Substitutions in a minibinder against a 4Fe-4S ferredoxin

The binder covers a surface of the target, a 4Fe-4S ferredoxin, made mostly of loops, where prolines, isoleucines and a leucine lie among acidic and other polar side chains. All structures and binding effects described here are computed, and none is measured.

Target sequence: MKKKIFTQDYYKNFPGYPSKERLAKARVVVIECVQDIPCNPCETICPRKAIVVGKPITNLPRLIEENCTGCGRCIPICPGLAVFVVNNNYNDKESTISLPYEFLPLPEKGEEVIALNREGEKVCRAKVISVLDPEKNNRTAVITIAVPKEYSGEVRGIRLIRKNP

Starting binder, 65 residues: PPSEYEKEMMINALRRIYIEQGIHGPFRPERLVDHLFKQGLVKTIEDLLKEFTPEQREIFLKYIQ

The two are predicted to dock like this:
Amino acid sequence: MKKKIFTQDYYKNFPGYPSKERLAKARVVVIECVQDIPCNPCETICPRKAIVVGKPITNLPRLIEENCTGCGRCIPICPGLAVFVVNNNYNDKESTISLPYEFLPLPEKGEEVIALNREGEKVCRAKVISVLDPEKNNRTAVITIAVPKEYSGEVRGIRLIRKNP
Amino acid sequence: PPSEYEKEMMINALRRIYIEQGIHGPFRPERLVDHLFKQGLVKTIEDLLKEFTPEQREIFLKYIQ
């Protein structure tokens, strides 16, 4: 049986990961940064001061989950592309995942894509809900997709469905 | 304002730390350096070195000798 390393169970132990209770309540940021490189753009950008790095700036980011509105401003500024937004209250059956995306071409709203886990493996097909302009987001697009709720802790990427070679 | 040389040294320092500590995944050190300068958190490579852990500082200093 193949064991995956980069799962929700691994990341939930880091200070940037929201509690199960907060994830159930409303849209929230999920910070999957596990690196101690000197870094703090996520702290600086947050208008609600929901992300604390403090001093030294090698500290892992800590989420003050009560302060997060799920606005997603921190997604495109992360140099490690390690920041996501999860909304488990999108509808009765689906959650949304907002994720950074730096490839071309960009998907379009309403397009079907392949939702990927952290190891780049297919999880499910998913519909693109929104695409935020990469030129206004430091060349990183923010793609929001809808997935079945049971995959909200697993899906962290996308691959476009190639129609013609 | 920082020189292109100083910016490049900072970028290289961060890349070396990333590699030597076995950190995986995407990394955009140019983006981080731009942020640190814009926020006034660092002005020179020496300022950045002060933010490194002792291990990270040791890694970088070995590579510039």
């Amino acid at each position: 049986m193949k064991k995956k390393i980069f799962t929700q169970d691994y990341y939930k132990n880091f200070p940037g990961y929201p509690s199960k209770e907060r994830l159930a309540k409303a849209r929230v940021v999920v910070i999957e940064c596990v690196q101690d490189i000197p870094c703090n753009p996520c702290e600086t950008i947050c208008p609600r001061k929901a992300i604390v790095v403090g001093k030294p700036i090698t500290n892992l980011p800590r989420l003050i989950e009560e302060n997060c509105t799920g606005c997603g401003r921190c997604i495109p500024i992360c140099p490690g592309l390690a920041v996501f937004v999860v909304n488990n209250n999108y509808n009765d059956k689906e959650s949304t995942i907002s994720l950074p995306y730096e490839f071309l071409p960009l998907p379009e709203k309403g397009e079907e894509v392949i939702a990927l886990n952290r190891e780049g493996e297919k999880v499910c097909r998913a519909k693109v809900i929104s695409v935020l302009d990469p030129e206004k987001n430091n060349r990183t697009a923010v793609i929001t997709i809808a997935v079945p709720k049971e995959y909200s802790g697993e899906v962290r990427g996308i691959r476009l469905i190639r129609k013609n070679p | 304002p920082p020189s292109e040389y100083e910016k490049e040294m900072m970028i290289n320092a961060l890349r070396r730390i990333y590699i030597e500590q076995g950190i995986h995944g995407p990394f955009r050190p140019e983006r981080l350096v731009d942020h640190l300068f814009k926020q006034g958190l660092v002005k020179t490579i020496e300022d950045l070195l002060k933010e490194f852990t002792p291990e990270q500082r040791e890694i970088f200093l070995k590579y510039i000798q």

Each mutant is made from the best design so far, the incumbent, and compared with it. Target residues are identified as such; all others belong to the binder.

1. Loop residue Pro26 rests on target Leu81, loop residue Leu41 grazes target Asn40, and Glu51 in helix 3 meets target Pro38 and Ile57. True or false: Pro26→Ile, Leu41→Lys and Glu51→Gln would boost affinity. False; predicted affinity falls sharply. No reliable bound arrangement emerges, so the damage cannot be traced to any one substitution.

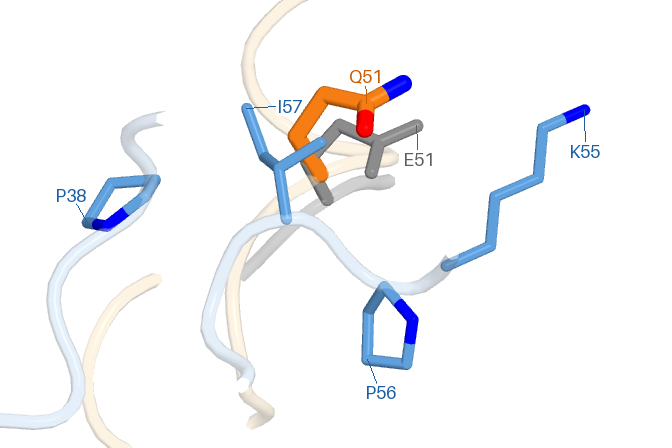
Glu51→Gln near target Pro38 and Ile57, with the old side chain gray, the new one orange and target residues blue. Only one of the repeated predictions is pictured each time, with dashes for its possible hydrogen bonds; the text follows the consensus of the predictions, so the two can differ.

2. Pro1 has no lasting target contact, while Pro26 touches target Leu81. Arg31 in helix 2 forms a salt bridge with target Glu102 and hydrogen bonds to target Thr140 and the backbone of target Pro76 and Asn138. Do Pro1→Gln, Pro26→Lys and Arg31→Tyr make a better binder? No, a far worse one is predicted, with no dependable placement on the target. Losing both arginine's polar network and proline's loop constraint may be responsible.

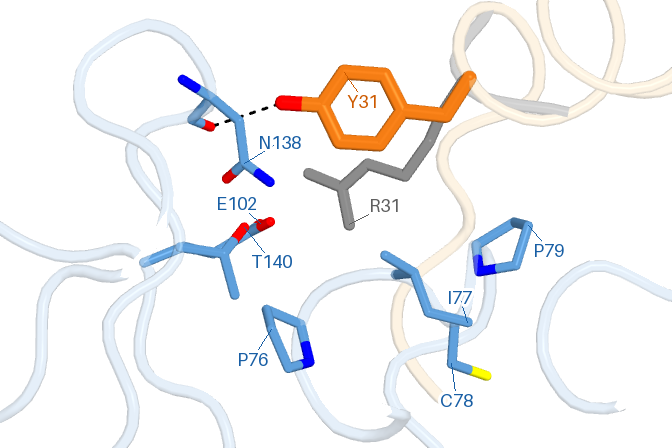
Arg31→Tyr with target Pro76, Glu102, Asn138 and Thr140.

3. Leu32 in helix 2 nestles against target Cys39, Pro41 and Pro79. Does Leu32→Ala weaken the binder? Yes, modelled binding is weaker. Alanine reaches only target Pro79, and new contacts from His35, Leu36 and Leu48 do not compensate. A methyl group is probably too small to fill this nonpolar site.

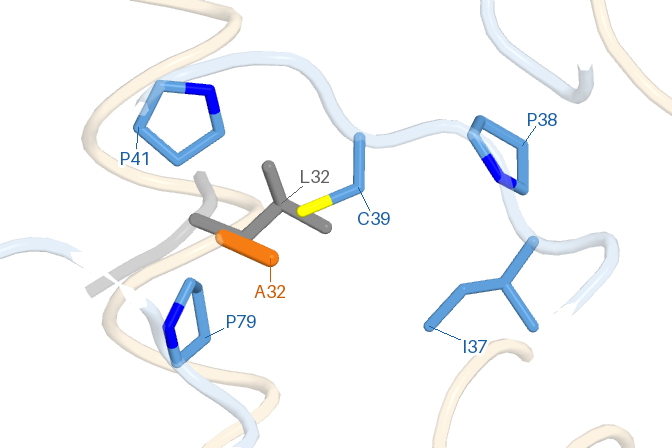
Leu32→Ala among target Cys39, Pro41 and Pro79.

4. Pro26 lies on target Leu81, and its loop neighbor Phe27 on target Ile37 and Pro79. His35 in helix 2 hydrogen bonds to target Asn40 and touches target Pro41 and Thr44. Do Pro26→Ser, Phe27→Met and His35→Tyr compromise binding? Yes, severely, according to the prediction. The bound position becomes uncertain, perhaps because the loop loosens while a larger ring disturbs the histidine's site.

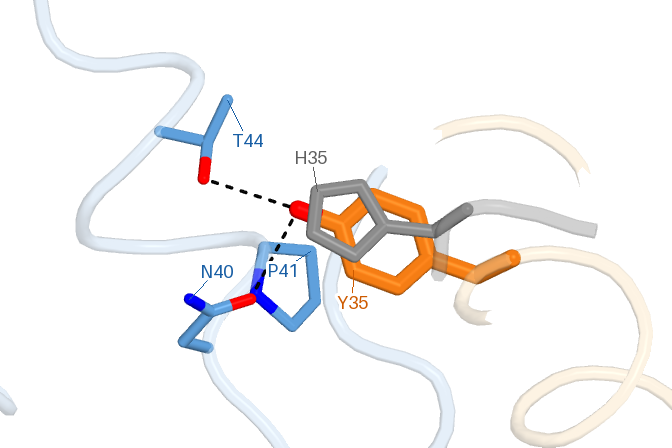
His35→Tyr beside target Asn40, Pro41 and Thr44.

5. His24 sits in a loop, without a persistent partner on the target. Is His24→Pro deleterious to binding? No; it is predicted to be advantageous, and this mutant becomes the incumbent. Pro24 settles against target Phe6, and Gln21 gains a hydrogen bond to target Asp36. Proline pairs well with aromatic rings and restricts the backbone, so it may both add contact and steady the loop.

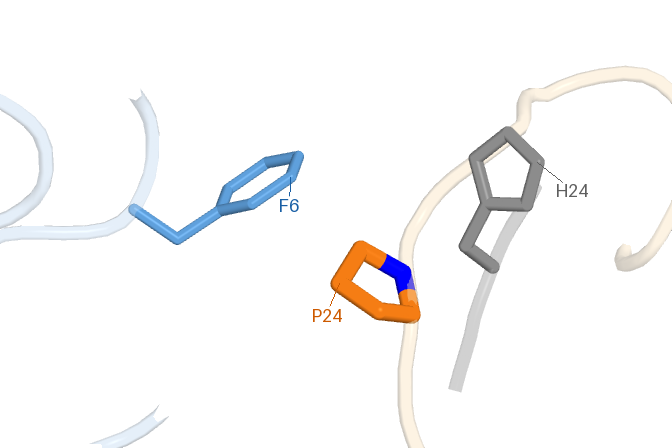
His24→Pro next to target Phe6.

6. Leu32 contacts target Cys39, Pro41 and Pro79, Leu41 brushes target Asn40, and Glu51 meets target Pro38 and Ile57. True or false: Leu32→Ile, Leu41→Phe and Glu51→Pro would raise affinity. False; computed affinity drops steeply. Phe41 leans on target Asn40 and Pro51 makes a backbone hydrogen bond to target Thr58, but Ile32 misses target Pro41. Tyr18, Gln21 and Phe27 also lose contacts, suggesting that the binder shifts as a whole.

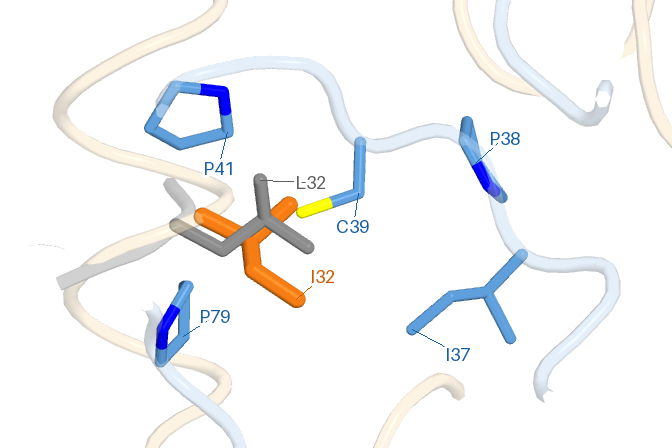
Leu32→Ile with target Cys39, Pro41 and Pro79.

7. Gln21 in helix 1 and Gln56 in helix 4 both hydrogen bond to target Asp36, while Leu32 occupies its nonpolar site. Do Gln21→His, Leu32→Asn and Gln56→Ile improve the binder? No, it is predicted to be much worse, and no trustworthy complex is found. Plausibly, the cost comes from placing a polar amide among prolines and from isoleucine's inability to make side-chain hydrogen bonds.

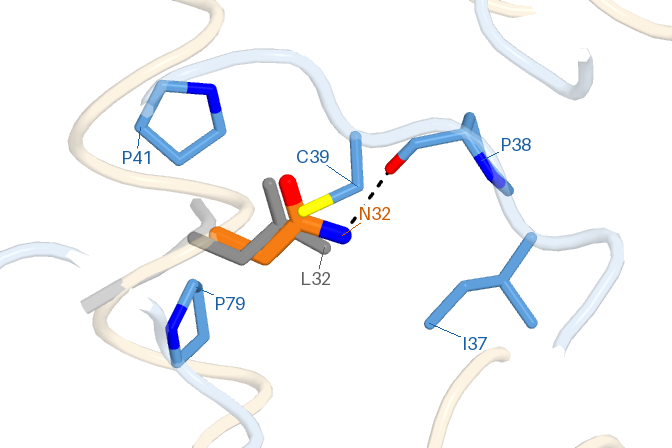
Leu32→Asn near target Cys39, Pro41 and Pro79.

8. Loop residue Ile23 touches target Val34 and Gln35, and Leu32 touches target Cys39, Pro41 and Pro79. Loop residue Arg28 shares a backbone hydrogen bond with target Pro79 and a salt bridge with target Glu102. Do Ile23→Leu, Arg28→Asp and Leu32→Tyr make a weaker binder? Yes, far weaker binding is expected. The mutant cannot be placed reliably, but aspartate would likely repel target Glu102, and tyrosine may overfill the leucine's site.

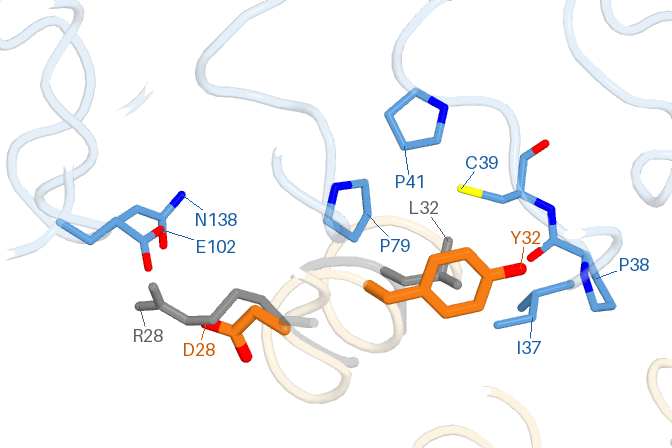
Leu32→Tyr and Arg28→Asp, laid onto the incumbent's pose, with target Cys39, Pro41, Pro79 and Glu102.

9. In the incumbent, Arg31 pairs with target Glu102 and hydrogen bonds to target Thr140 and the backbone of target Pro76. Does Arg31→Tyr alone compromise binding? Yes, predicted binding suffers. Tyrosine lies against target Ile77 and keeps none of those polar links, apparently a poor exchange in this sequence.

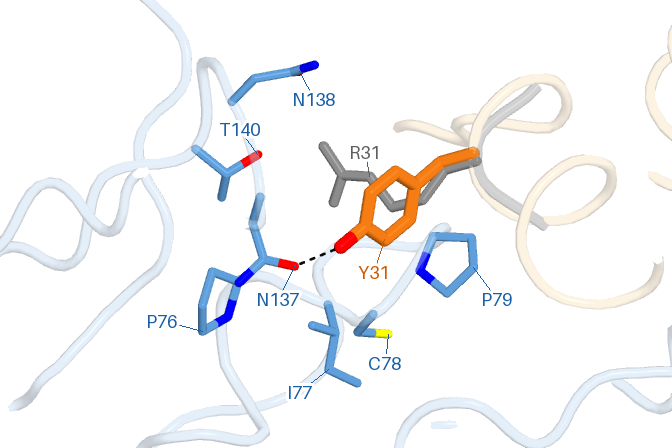
Arg31→Tyr alongside target Pro76, Ile77 and Thr140.

10. Arg31 holds that same polar network, Glu51 touches target Pro38 and Ile57, and Leu61 in helix 4 has no regular target contact. Is combining Arg31→Tyr, Glu51→Leu and Leu61→Glu deleterious? No; it is computed to be advantageous, and all three pass into the new incumbent. Tyr31 now meets target Pro79 and Arg139, Leu51 rests on target Pro38, and Glu61 finds no partner. Since tyrosine alone hurts, one or both companions must tip the balance. Leucine may suit the nonpolar patch better than a charged glutamate does.

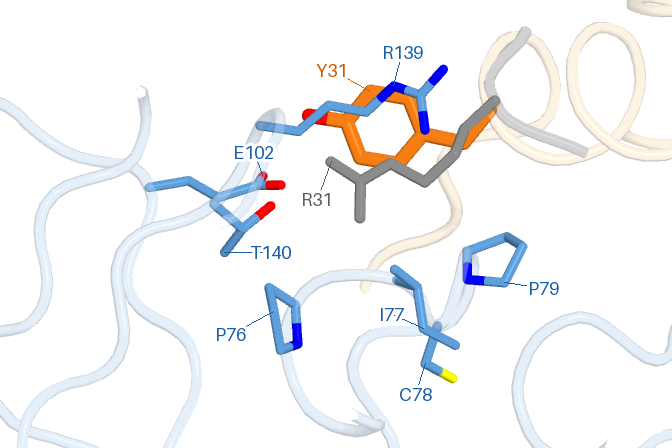
Arg31→Tyr with target Pro79, Glu102 and Arg139.

11. Ile23 lies against target Val34 and Gln35, Arg28 engages target Pro79 and Glu102, and Leu36 in helix 2 skims target Pro38 and Ile57. True or false: Ile23→Pro, Arg28→Gln and Leu36→Ile would boost affinity. False; modelled affinity goes far down. Ile36 sits more snugly, but Pro23 moves to target Phe6, and Gln28 trades the salt bridge for a hydrogen bond. Gln56 also lets go of the backbone of target Asp36, so a loosened hold on that loop may outweigh gains elsewhere.

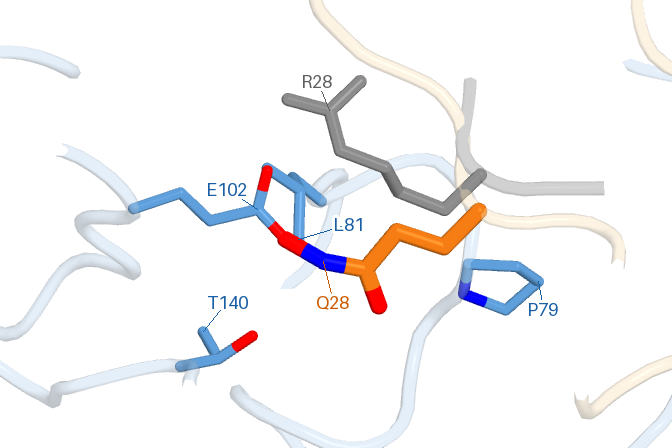
Arg28→Gln near target Pro79 and Glu102.

12. Ile17 in helix 1 just reaches target Ile37, Gln21 touches target Gln35 and bonds to target Asp36, and Phe27 spans target Ile37 and Pro79. Do Ile17→Leu, Gln21→Ile and Phe27→Gln make a better binder? No, the prediction is for a far worse one. The new side chains make glancing contact at most, and positions 21 and 56 both lose hydrogen bonds to target Asp36. These losses and the missing aromatic ring probably outweigh a new bond from Tyr31 to the backbone of target Asn138.

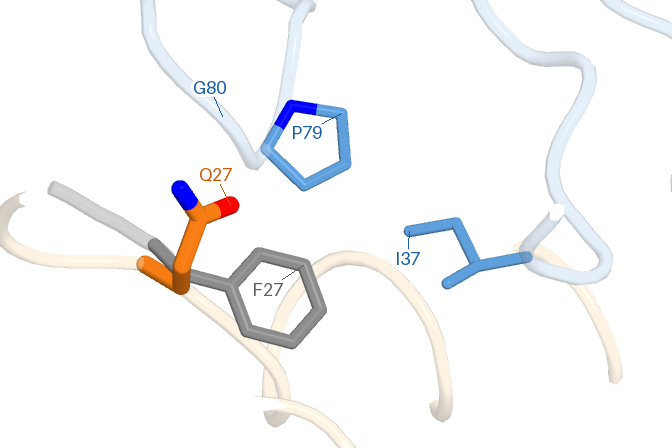
Phe27→Gln beside target Ile37, Pro79 and Gly80.

13. Gln21 bonds to target Asp36, Arg28 holds target Pro79 and Glu102, and Leu32 now touches target Cys39 and Pro79. Do Gln21→Met, Arg28→Lys and Leu32→Ile weaken the binder? Yes, computed binding is weaker. Lys28 and Ile32 preserve their predecessors' contacts, whereas Met21 only grazes target Asp36. The lost hydrogen bond is the visible suspect, although isoleucine's different branching could also matter.

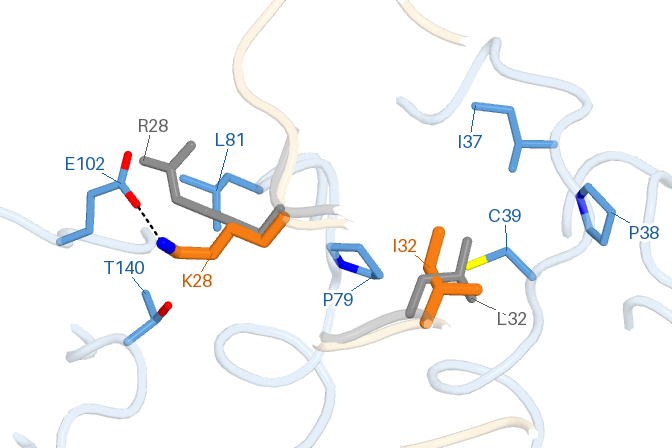
Arg28→Lys and Leu32→Ile with target Cys39, Pro79 and Glu102.

14. Tyr18 in helix 1 rests on target Gln35, Arg28 engages target Pro79 and Glu102, and Leu36 skims target Pro38 and Ile57. Do Tyr18→Gln, Arg28→Tyr and Leu36→Met compromise binding? No, the mutant is predicted to roughly match the incumbent, which stays. Tyr28 loses the salt bridge but keeps the backbone bond and lies against target Leu81 and Glu102. Met36 meets target Pro38, while Gln18 brushes target Ile37. The added packing may offset what is lost.

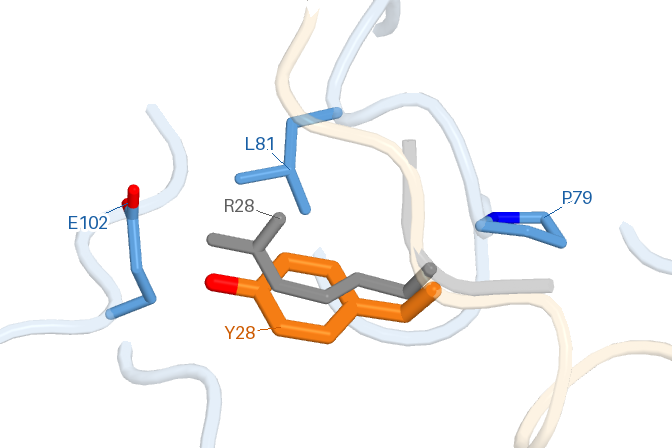
Arg28→Tyr among target Pro79, Leu81 and Glu102.

15. Glu6 in helix 1 has no stable target contact, Gln21 bonds to target Asp36, and Gln56 bonds to that aspartate's side chain and backbone. Are Glu6→Asp, Gln21→Lys and Gln56→Asn deleterious? No; they are predicted to be advantageous, and the mutant takes over as incumbent. Lys21 forms a salt bridge with target Asp36, the shorter Asn56 keeps the hydrogen bonds, and Asp6 remains unengaged. Leu14 reaches target Ile37 and Tyr31 bonds to the backbone of target Asn138, though Glu55 approaches the like charge of target Asp36. The salt bridge is a likely contributor, but it is not tested alone.

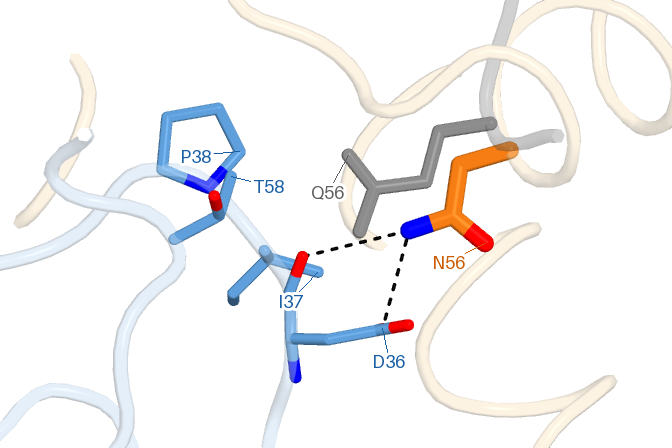
Gln56→Asn near target Asp36 and Thr58.

16. Loop residue Phe52 lies against target Pro38. True or false: Phe52→Ile would increase affinity. False; expected affinity goes down. Isoleucine still touches the proline, but Leu14 and Ile17 leave target Ile37, and Asn56 loses its bond to the backbone of target Asp36. The larger ring seems to help position other parts of the binder.

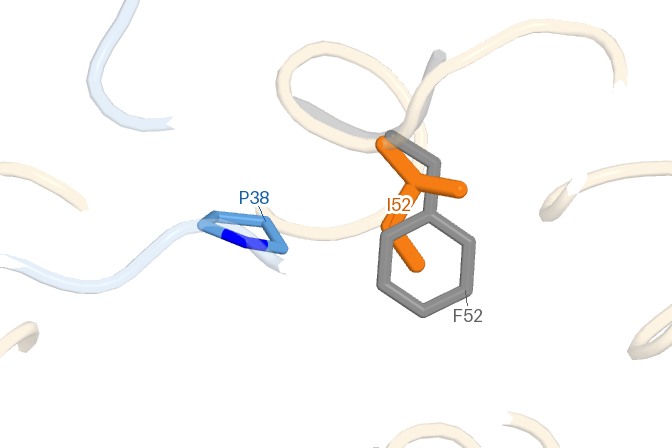
Phe52→Ile next to target Pro38.

17. Met9 in helix 1 makes no sustained contact with the target. Does Met9→Glu make a better binder? No, predicted binding is about the same, and the incumbent is kept. Glutamate finds no partner either, which probably explains the indifference.

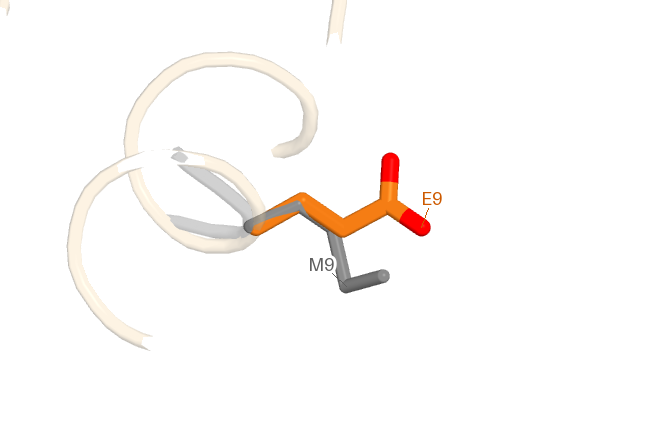
Met9→Glu, with no target residue close enough to draw.

The best design overall is mutant 15, which is predicted to bind far better than the start and has a confidently modelled interface. It carries Glu6→Asp, Gln21→Lys, His24→Pro, Arg31→Tyr, Glu51→Leu, Gln56→Asn and Leu61→Glu.

Final sequence: PPSEYDKEMMINALRRIYIEKGIPGPFRPEYLVDHLFKQGLVKTIEDLLKLFTPENREIFEKYIQ

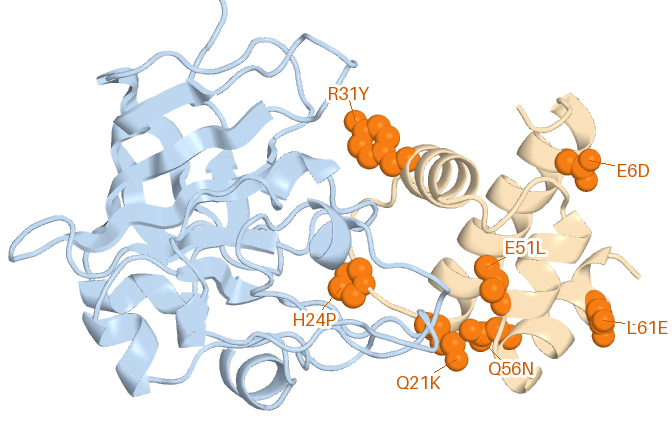
The final complex, with the target pale blue, the binder pale orange and side chains that differ from the start as orange spheres.

Against this target, the predictions favor well-fitted nonpolar side chains: Phe27 across target Ile37 and Pro79, Leu32 among target Cys39, Pro41 and Pro79, Leu51 and an aromatic Phe52 on target Pro38, and Pro24 against target Phe6. Single substitutions support the choices at 24, 32 and 52, while the others rest on combinations.

Around these they favor polar partners, especially a positive Lys21 and the amide of Asn56 at target Asp36. His35 keeps its bond to target Asn40, and position 28 supplies a backbone bond to target Pro79, with arginine pairing with target Glu102. Tyrosine can serve at 28 or 31, but is seen to do so only alongside other substitutions.

The predictions argue against shrinking Leu32 or Phe52. Less certainly, because the evidence comes from combined substitutions, they also disfavor replacing Pro26 or Phe27, putting a polar, bulky or β-branched residue at 32, placing an acid at 28, and giving target Asp36 nonpolar neighbors in place of its polar partners.